Q: Which surface of the target does the binder cover?

A: A mostly helical face of a P27 family phage terminase small subunit from Bacillales, mixing hydrophobic and acidic side chains and bordered by strands. All structures and outcomes here are computed, not measured.

Q: The target's sequence is MDEKKIKALKNELLKRTNKKSKVHLEKVDRYINLVEIYYSLDDAIKDYGIMITTINGSQEFTKPNPAIAEKNKINSSLIALGKDLGLDVPMPLVGSNDSKSDLI

The starting nanobody, numbered sequentially rather than by an antibody scheme, is QVQLVESGGGLVQAGDSLTLSCAASGRTYAIFGRGWFRQHPGKEREFVASISTRDGSTYYADSVKGRFTISRDDVKNMVYLQMNSLKPEDTAVYYCAAQVTLTGFRDEDNYLYWGQGTQVTVSS

Computed backbone of the complex, before any changes:
């Protein structure tokens, strides 16, 4: 994933958090790390596709690429952490930790 | 694509030591573990040792604990298997592999990228 897009996402998350809270800052860092992992798994899927052929002894069989299930687990973690960061609710009104730049 | 190349295999005597090396090249961003597996003649491949790329945690099969040590060099993208006190039953083709999952470092199904293998033969 583009480093410029990752930095922009982190900056937007920081605008929605209490920057003086070390706990909130750690949650933003962890969220960004999960996003980086999520998209890095796309490279593993591109390498072999969604199904891979495995030879075990004399038998050959096809199974899902293990990166697919891992992406799903990371996505679930992103949803949960996003709720903890308040991404699933409307932005609070003026005077919160959220950015005031989204005036309509 | 990730490519893995093993080296350091060969013929040794029982009680000898040998170091296997695994070089990784290509896009390694989705690699969360590196490991060694081995395949005895006529048998299924089995887990030997692994190391997490995130926190350096190591895992060993019971048959090699205390004799084998896995280590890494992140600058060179190398993983090493130091094999001490080798026994004839350690004779196998050794494969290095790279894991694409964050957990399950002993499970072969979590390893997507594989080397071609290097032969280790331990004579009695």

In the binder, Arg54 of CDR2 grazes the target's Asn33 and Ile37. In CDR3, Val100 rests on Pro66 and Ala67, and Leu102 on Ile37 and Glu70, with a backbone hydrogen bond to Glu70. What do Arg54Phe, Val100Tyr and Leu102Arg do together?

A: Computed binding goes down sharply, and no reliable pose emerges. Added bulk may crowd the interface, but no single mutation can be blamed.

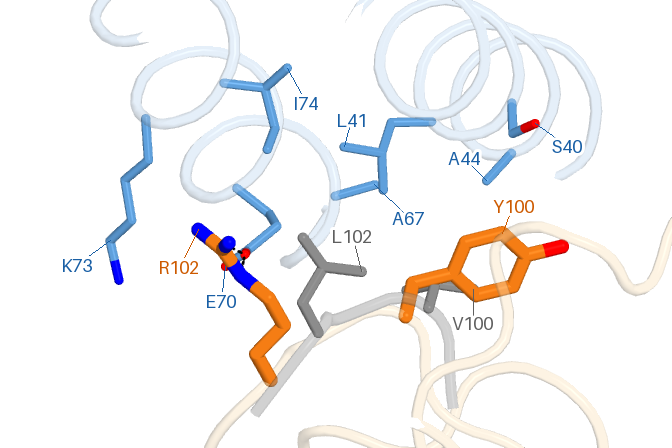
Val100Tyr and Leu102Arg near Ala67, Glu70 and Ile74, with old side chains gray, new ones orange and target residues blue. These views use one predicted model apiece and draw its polar contacts as dashes; the text follows the consensus of the predictions, so the two can differ.

Q: CDR3's Tyr113 touches the target's Ala44, Asp47 and Tyr48, hydrogen bonding to Asp47. How does Tyr113Lys fare?

A: It is predicted to be tolerated, but is not kept. Lysine retains only Tyr48, while the binder's Gln1 gains Tyr48 and hydrogen bonds to Asp47, perhaps compensating.

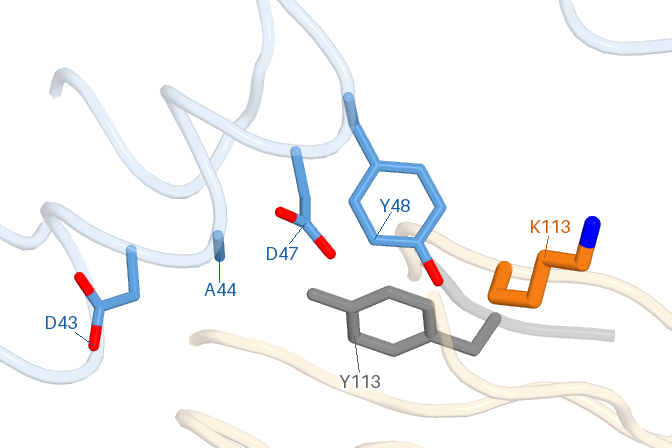
Tyr113Lys beside Asp47 and Tyr48.

Q: CDR1's Phe32 lies against the target's Ile37, and CDR3's Thr101 against Glu70. What about Phe32Tyr with Thr101Phe?

A: Predicted affinity is far lower, and the docking becomes uncertain. A hydroxyl near hydrophobic Ile37 or a ring beside charged Glu70 could be responsible.

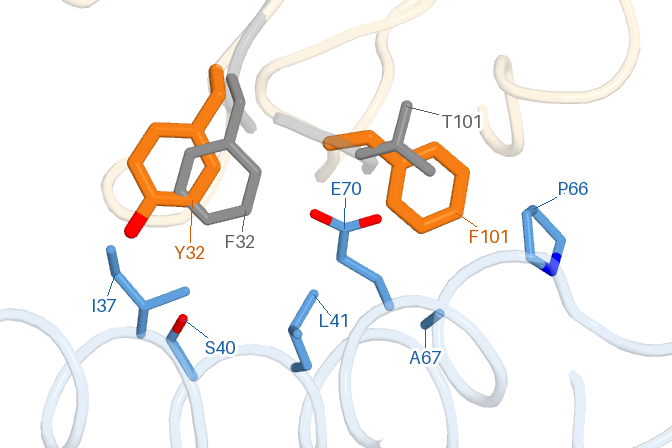
Thr101Phe and Phe32Tyr, laid onto the earlier design's pose, near Ile37 and Glu70.

Q: CDR3's Leu112 meets the target's Ala44, Tyr48, Ile52 and Asn65. Suppose Leu112Phe accompanies Leu102Thr, at the Ile37 and Glu70 contact?

A: The pair is predicted to be very damaging, leaving no trustworthy pose. Threonine may cover Ile37 poorly, and the ring may fit awkwardly.

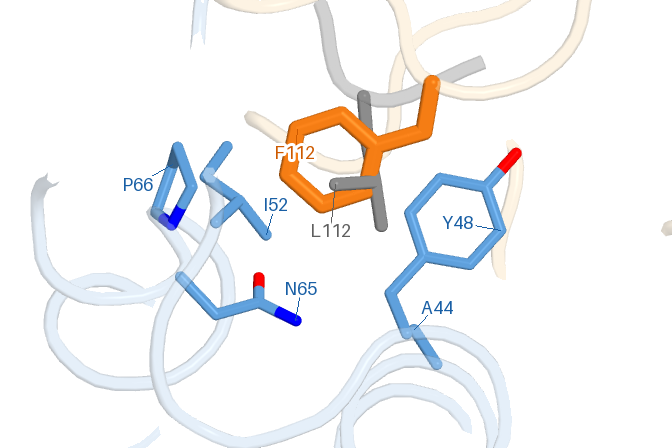
Leu112Phe among Ala44, Tyr48, Ile52 and Asn65.

Q: CDR1's Ala30 touches the target's Ser40 and Leu41. What if Ala30Val joins Phe32Met, over Ile37, and Leu112Trp, by Tyr48?

A: Computed binding goes far down, without a dependable pose to explain why. Tryptophan's size is one suspect. The starting sequence remains the working design.

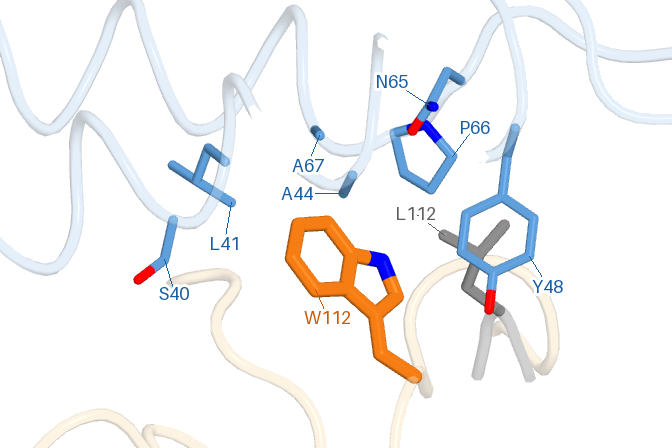
Leu112Trp near Ala44, Tyr48 and Pro66.

Q: CDR3's Thr103 has no lasting target contact. How does Thr103Ser do with Leu112Ile and Tyr113Lys, both beside Ala44 and Tyr48?

A: Predicted affinity is higher, and all three enter the working design. Ser103 brushes Glu70, Ile112 touches Tyr48 and Ile52, and Lys113 touches Tyr48. The binder's Gln1 and Val2 form hydrogen bonds with Asp47 and Tyr48, respectively. Lysine alone was neutral, so the gain probably needs another of the mutations.

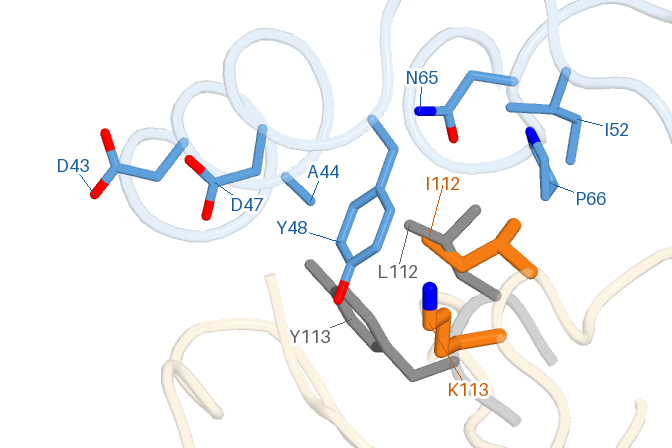
Leu112Ile and Tyr113Lys near Asp47, Tyr48 and Ile52.

Q: In CDR1, Tyr29 contacts the target's Asp43, and Ala30 sits by Ser40 and Leu41. What comes of Tyr29Ile with Ala30Tyr?

A: Computed binding goes up, and both are carried forward. Ile29 touches Ser40, while Tyr30 stretches along Ser40, Asp43, Ala44, Asp47 and Tyr48, hydrogen bonding to Asp47. The binder's Arg27 gains a salt bridge to Asp43. Tyrosine plausibly suits this helix by offering both a broad ring and a polar tip, though its effect isn't isolated.

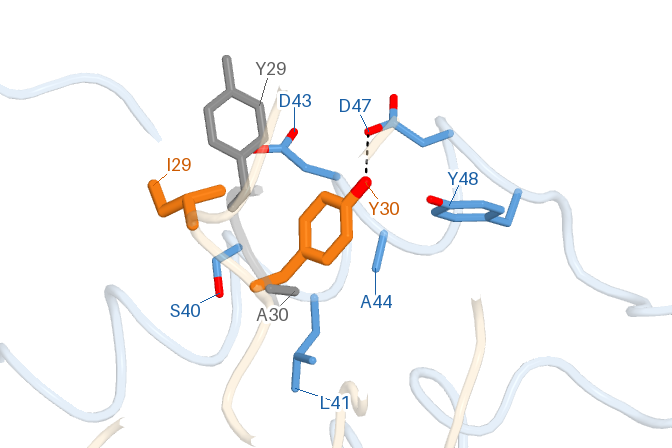
Ala30Tyr and Tyr29Ile along Ser40, Asp43, Ala44 and Asp47.

Q: Gln99 in CDR3 makes no steady contact with the target. What does Gln99Ser do?

A: It is predicted to be advantageous and joins the working design. Serine makes no steady contact either, so contacts don't explain the gain; the loop may simply settle better.

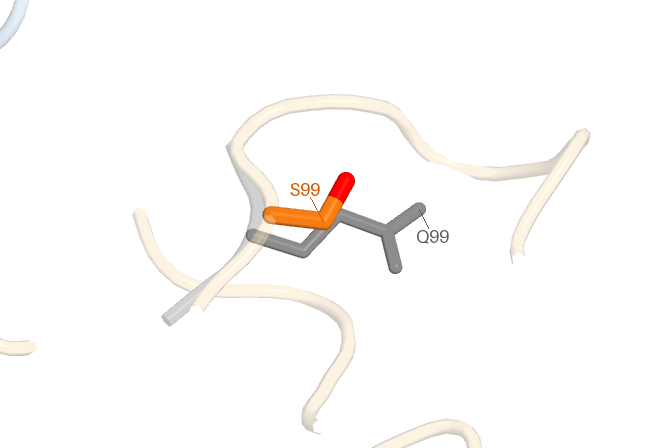
Gln99Ser, with no target residue close enough to be drawn.

Q: The binder's Ile112 rests on Tyr48 and Ile52. And Ile112Phe?

A: Predicted affinity is lower. The ring keeps both partners and adds Pro66, but the binder's Gln1 loses its packing against Asp47. This site seems to prefer a compact aliphatic side chain.

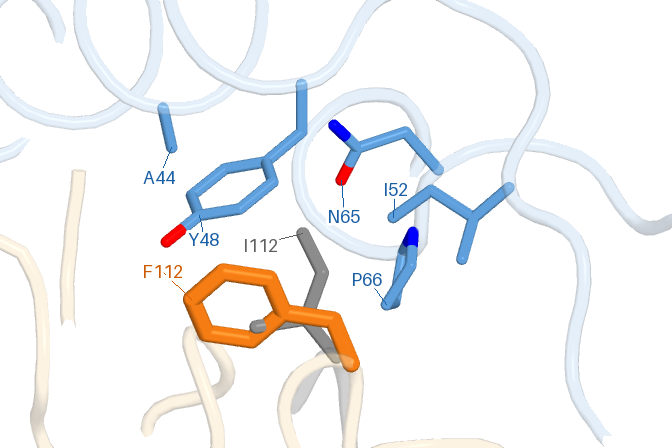
Ile112Phe beside Tyr48, Ile52 and Pro66.

Q: The binder's Tyr30 spans the helix from Ser40 to Tyr48, which Ile112 and Lys113 also touch. What happens with Tyr30Ile, Ile112Thr and Lys113Thr?

A: Together they are predicted to be severely damaging. Ile30 reaches only Ala44, Thr112 trades Ile52 for Pro66, and Thr113 hydrogen bonds to Tyr48. The binder's Phe32 also leaves Ile37. Reduced coverage of the helix is a likely contributor.

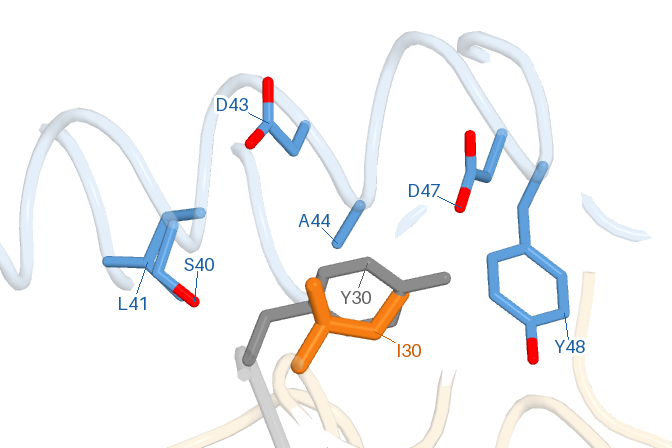
Tyr30Ile facing Ser40, Ala44 and Asp47.

Q: What about Tyr30Ser at that same helix contact, with Val100Phe, where valine lies on Pro66 and Ala67?

A: Computed binding goes down steeply. Ser30 touches only Ser40, Phe100 contacts Ala44, Tyr48 and Ala67, and Phe32 shifts from Ile37 to Leu41. The new ring apparently cannot stand in for Tyr30, and may itself disturb the fit.

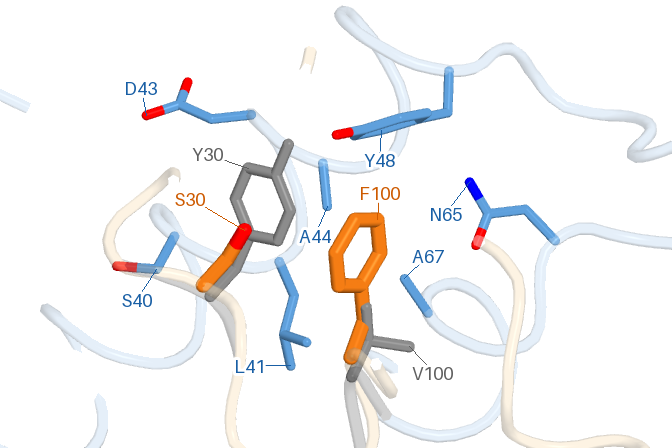
Val100Phe and Tyr30Ser near Ser40, Ala44, Tyr48 and Ala67.

Q: CDR3's Asn110 only skims the target's Pro66. Does Asn110Lys matter?

A: Predicted affinity is about the same, and the mutation is not kept. Lysine also just skims Pro66, suggesting a peripheral position.

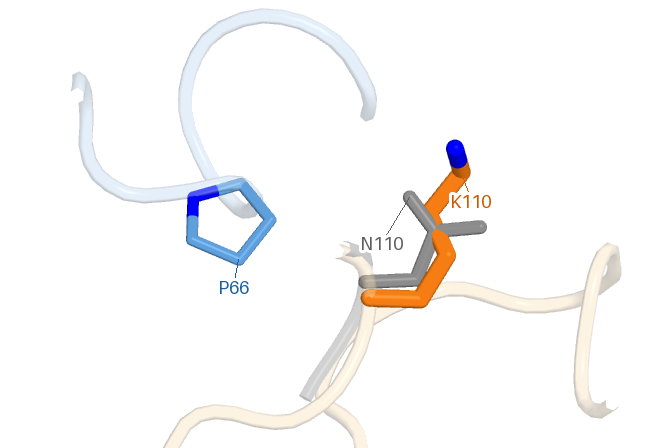
Asn110Lys near Pro66.

Q: CDR3's Asp109 forms a salt bridge with the target's Lys63. How does Asp109Val fare with Ile112Leu, on Tyr48 and Ile52?

A: The pair is predicted to be tolerated, leaving the working design unchanged. Val109 hydrogen bonds to Lys63 through its backbone, and Leu112 adds Pro66. The salt bridge seems dispensable, unless leucine offsets its loss.

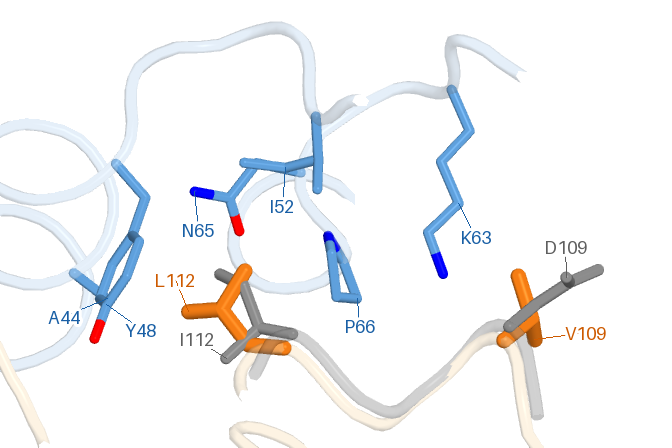
Ile112Leu and Asp109Val near Tyr48, Ile52, Lys63 and Pro66.

Q: And Ile112Leu with Lys113Tyr, restoring both starting residues beside the target's Tyr48?

A: Computed binding goes down. Leu112 adds Ala44, Asn65 and Pro66, and Tyr113 hydrogen bonds to Asp47. However, the binder's Gln1 and Val2 lose Tyr48, and Arg27 loses a salt bridge to Asp47. Tyrosine may compete with these neighbors for the same patch.

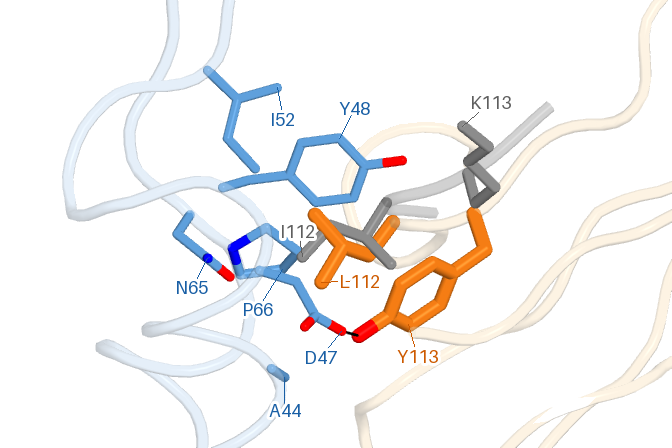
Ile112Leu and Lys113Tyr around Ala44, Asp47 and Tyr48.

Q: CDR1's Arg27 makes salt bridges with the target's Asp43 and Asp47, and Lys113 leans on Tyr48. What follows from Arg27Asn with Lys113Thr?

A: Predicted affinity is higher, and the working design takes both. Asn27 barely reaches Asp43, while Thr113 keeps Tyr48. The contacts don't account for the gain, though exposed salt bridges often contribute little because water competes for the charges.

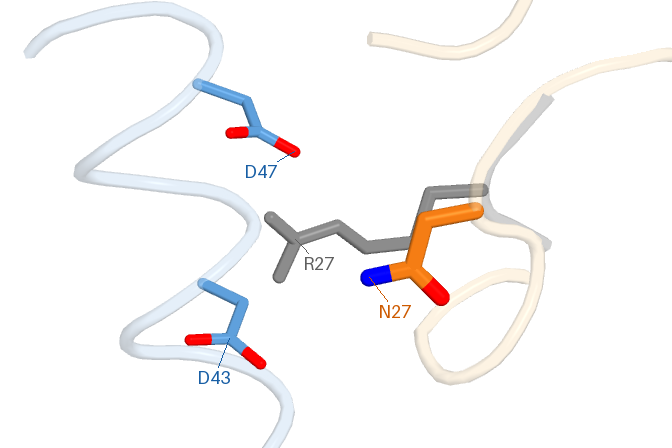
Arg27Asn beside Asp43 and Asp47.

Q: The binder's Asn27 grazes Asp43, while Leu102 now covers Ile37, Glu70 and Ile74. What about Asn27Gln with Leu102Ala?

A: This variant is predicted to be damaging. Gln27 brushes Asp47, and Ala102 keeps the backbone hydrogen bond to Glu70 but none of the packing. Uncovering the isoleucines is the likelier cost.

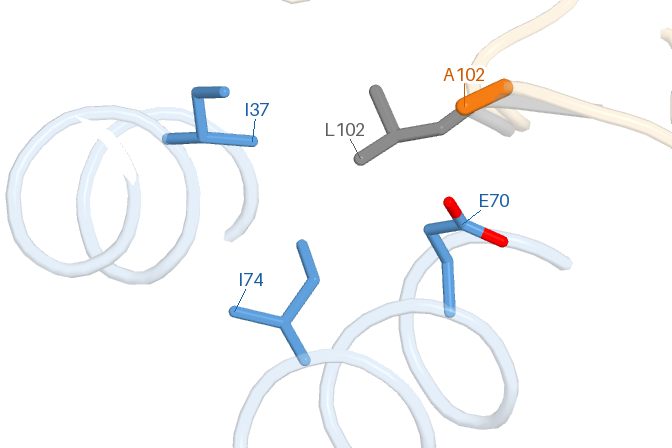
Leu102Ala facing Ile37, Glu70 and Ile74.

Q: The binder's Phe32 sits on Ile37, and Arg54 now hydrogen bonds to Asn33. How do Phe32Val and Arg54Gln fare?

A: Computed binding goes down. Val32 has no steady contact, Gln54 only grazes Asn33 and Ile37, and the framework's Gln39 loses its hydrogen bond to the target's Asn56. Both replacements may be too short.

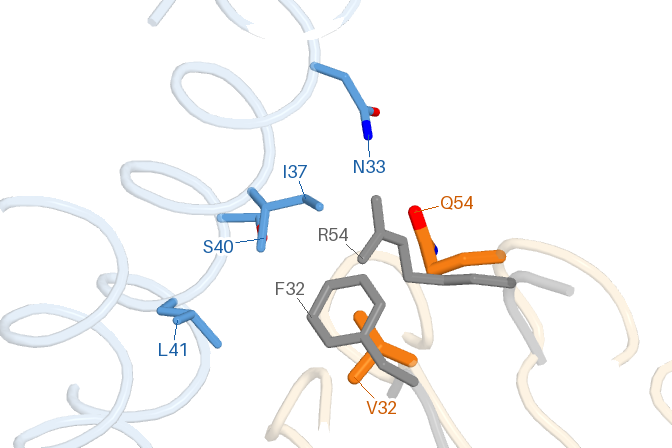
Phe32Val and Arg54Gln near Asn33 and Ile37.

Q: Which design is best overall?

A: The one carrying Arg27Asn, Tyr29Ile, Ala30Tyr, Gln99Ser, Thr103Ser, Leu112Ile and Tyr113Thr. Its predicted affinity is far higher than the starting nanobody's, and its interface is modelled with confidence.

Its sequence is QVQLVESGGGLVQAGDSLTLSCAASGNTIYIFGRGWFRQHPGKEREFVASISTRDGSTYYADSVKGRFTISRDDVKNMVYLQMNSLKPEDTAVYYCAASVTLSGFRDEDNYITWGQGTQVTVSS

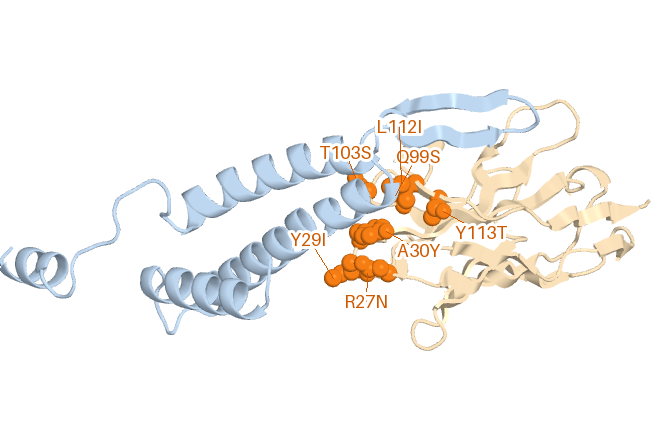
The whole final complex, with the target pale blue, the binder pale orange and side chains that differ from the start as orange spheres.

Q: What does this target want from a binder?

A: The predictions favor tyrosine at binder position 30, lying along the helix and hydrogen bonding to Asp47. They favor hydrophobic cover from Phe32 on Ile37, Leu102 on Ile37 and Ile74, and compact Val100 on Pro66 and Ala67. Position 112 suits isoleucine, or perhaps leucine, against Tyr48 and Ile52. Threonine or lysine at 113 goes with the binder's N-terminus engaging Asp47 and Tyr48, and serine is preferred to glutamine at 99. Salt bridges from 27 and 109 appear optional.

The predictions argue against aromatic rings at 100 and 112 and against shrinking Tyr30, Phe32 or Leu102, although most of that evidence comes from combined mutations.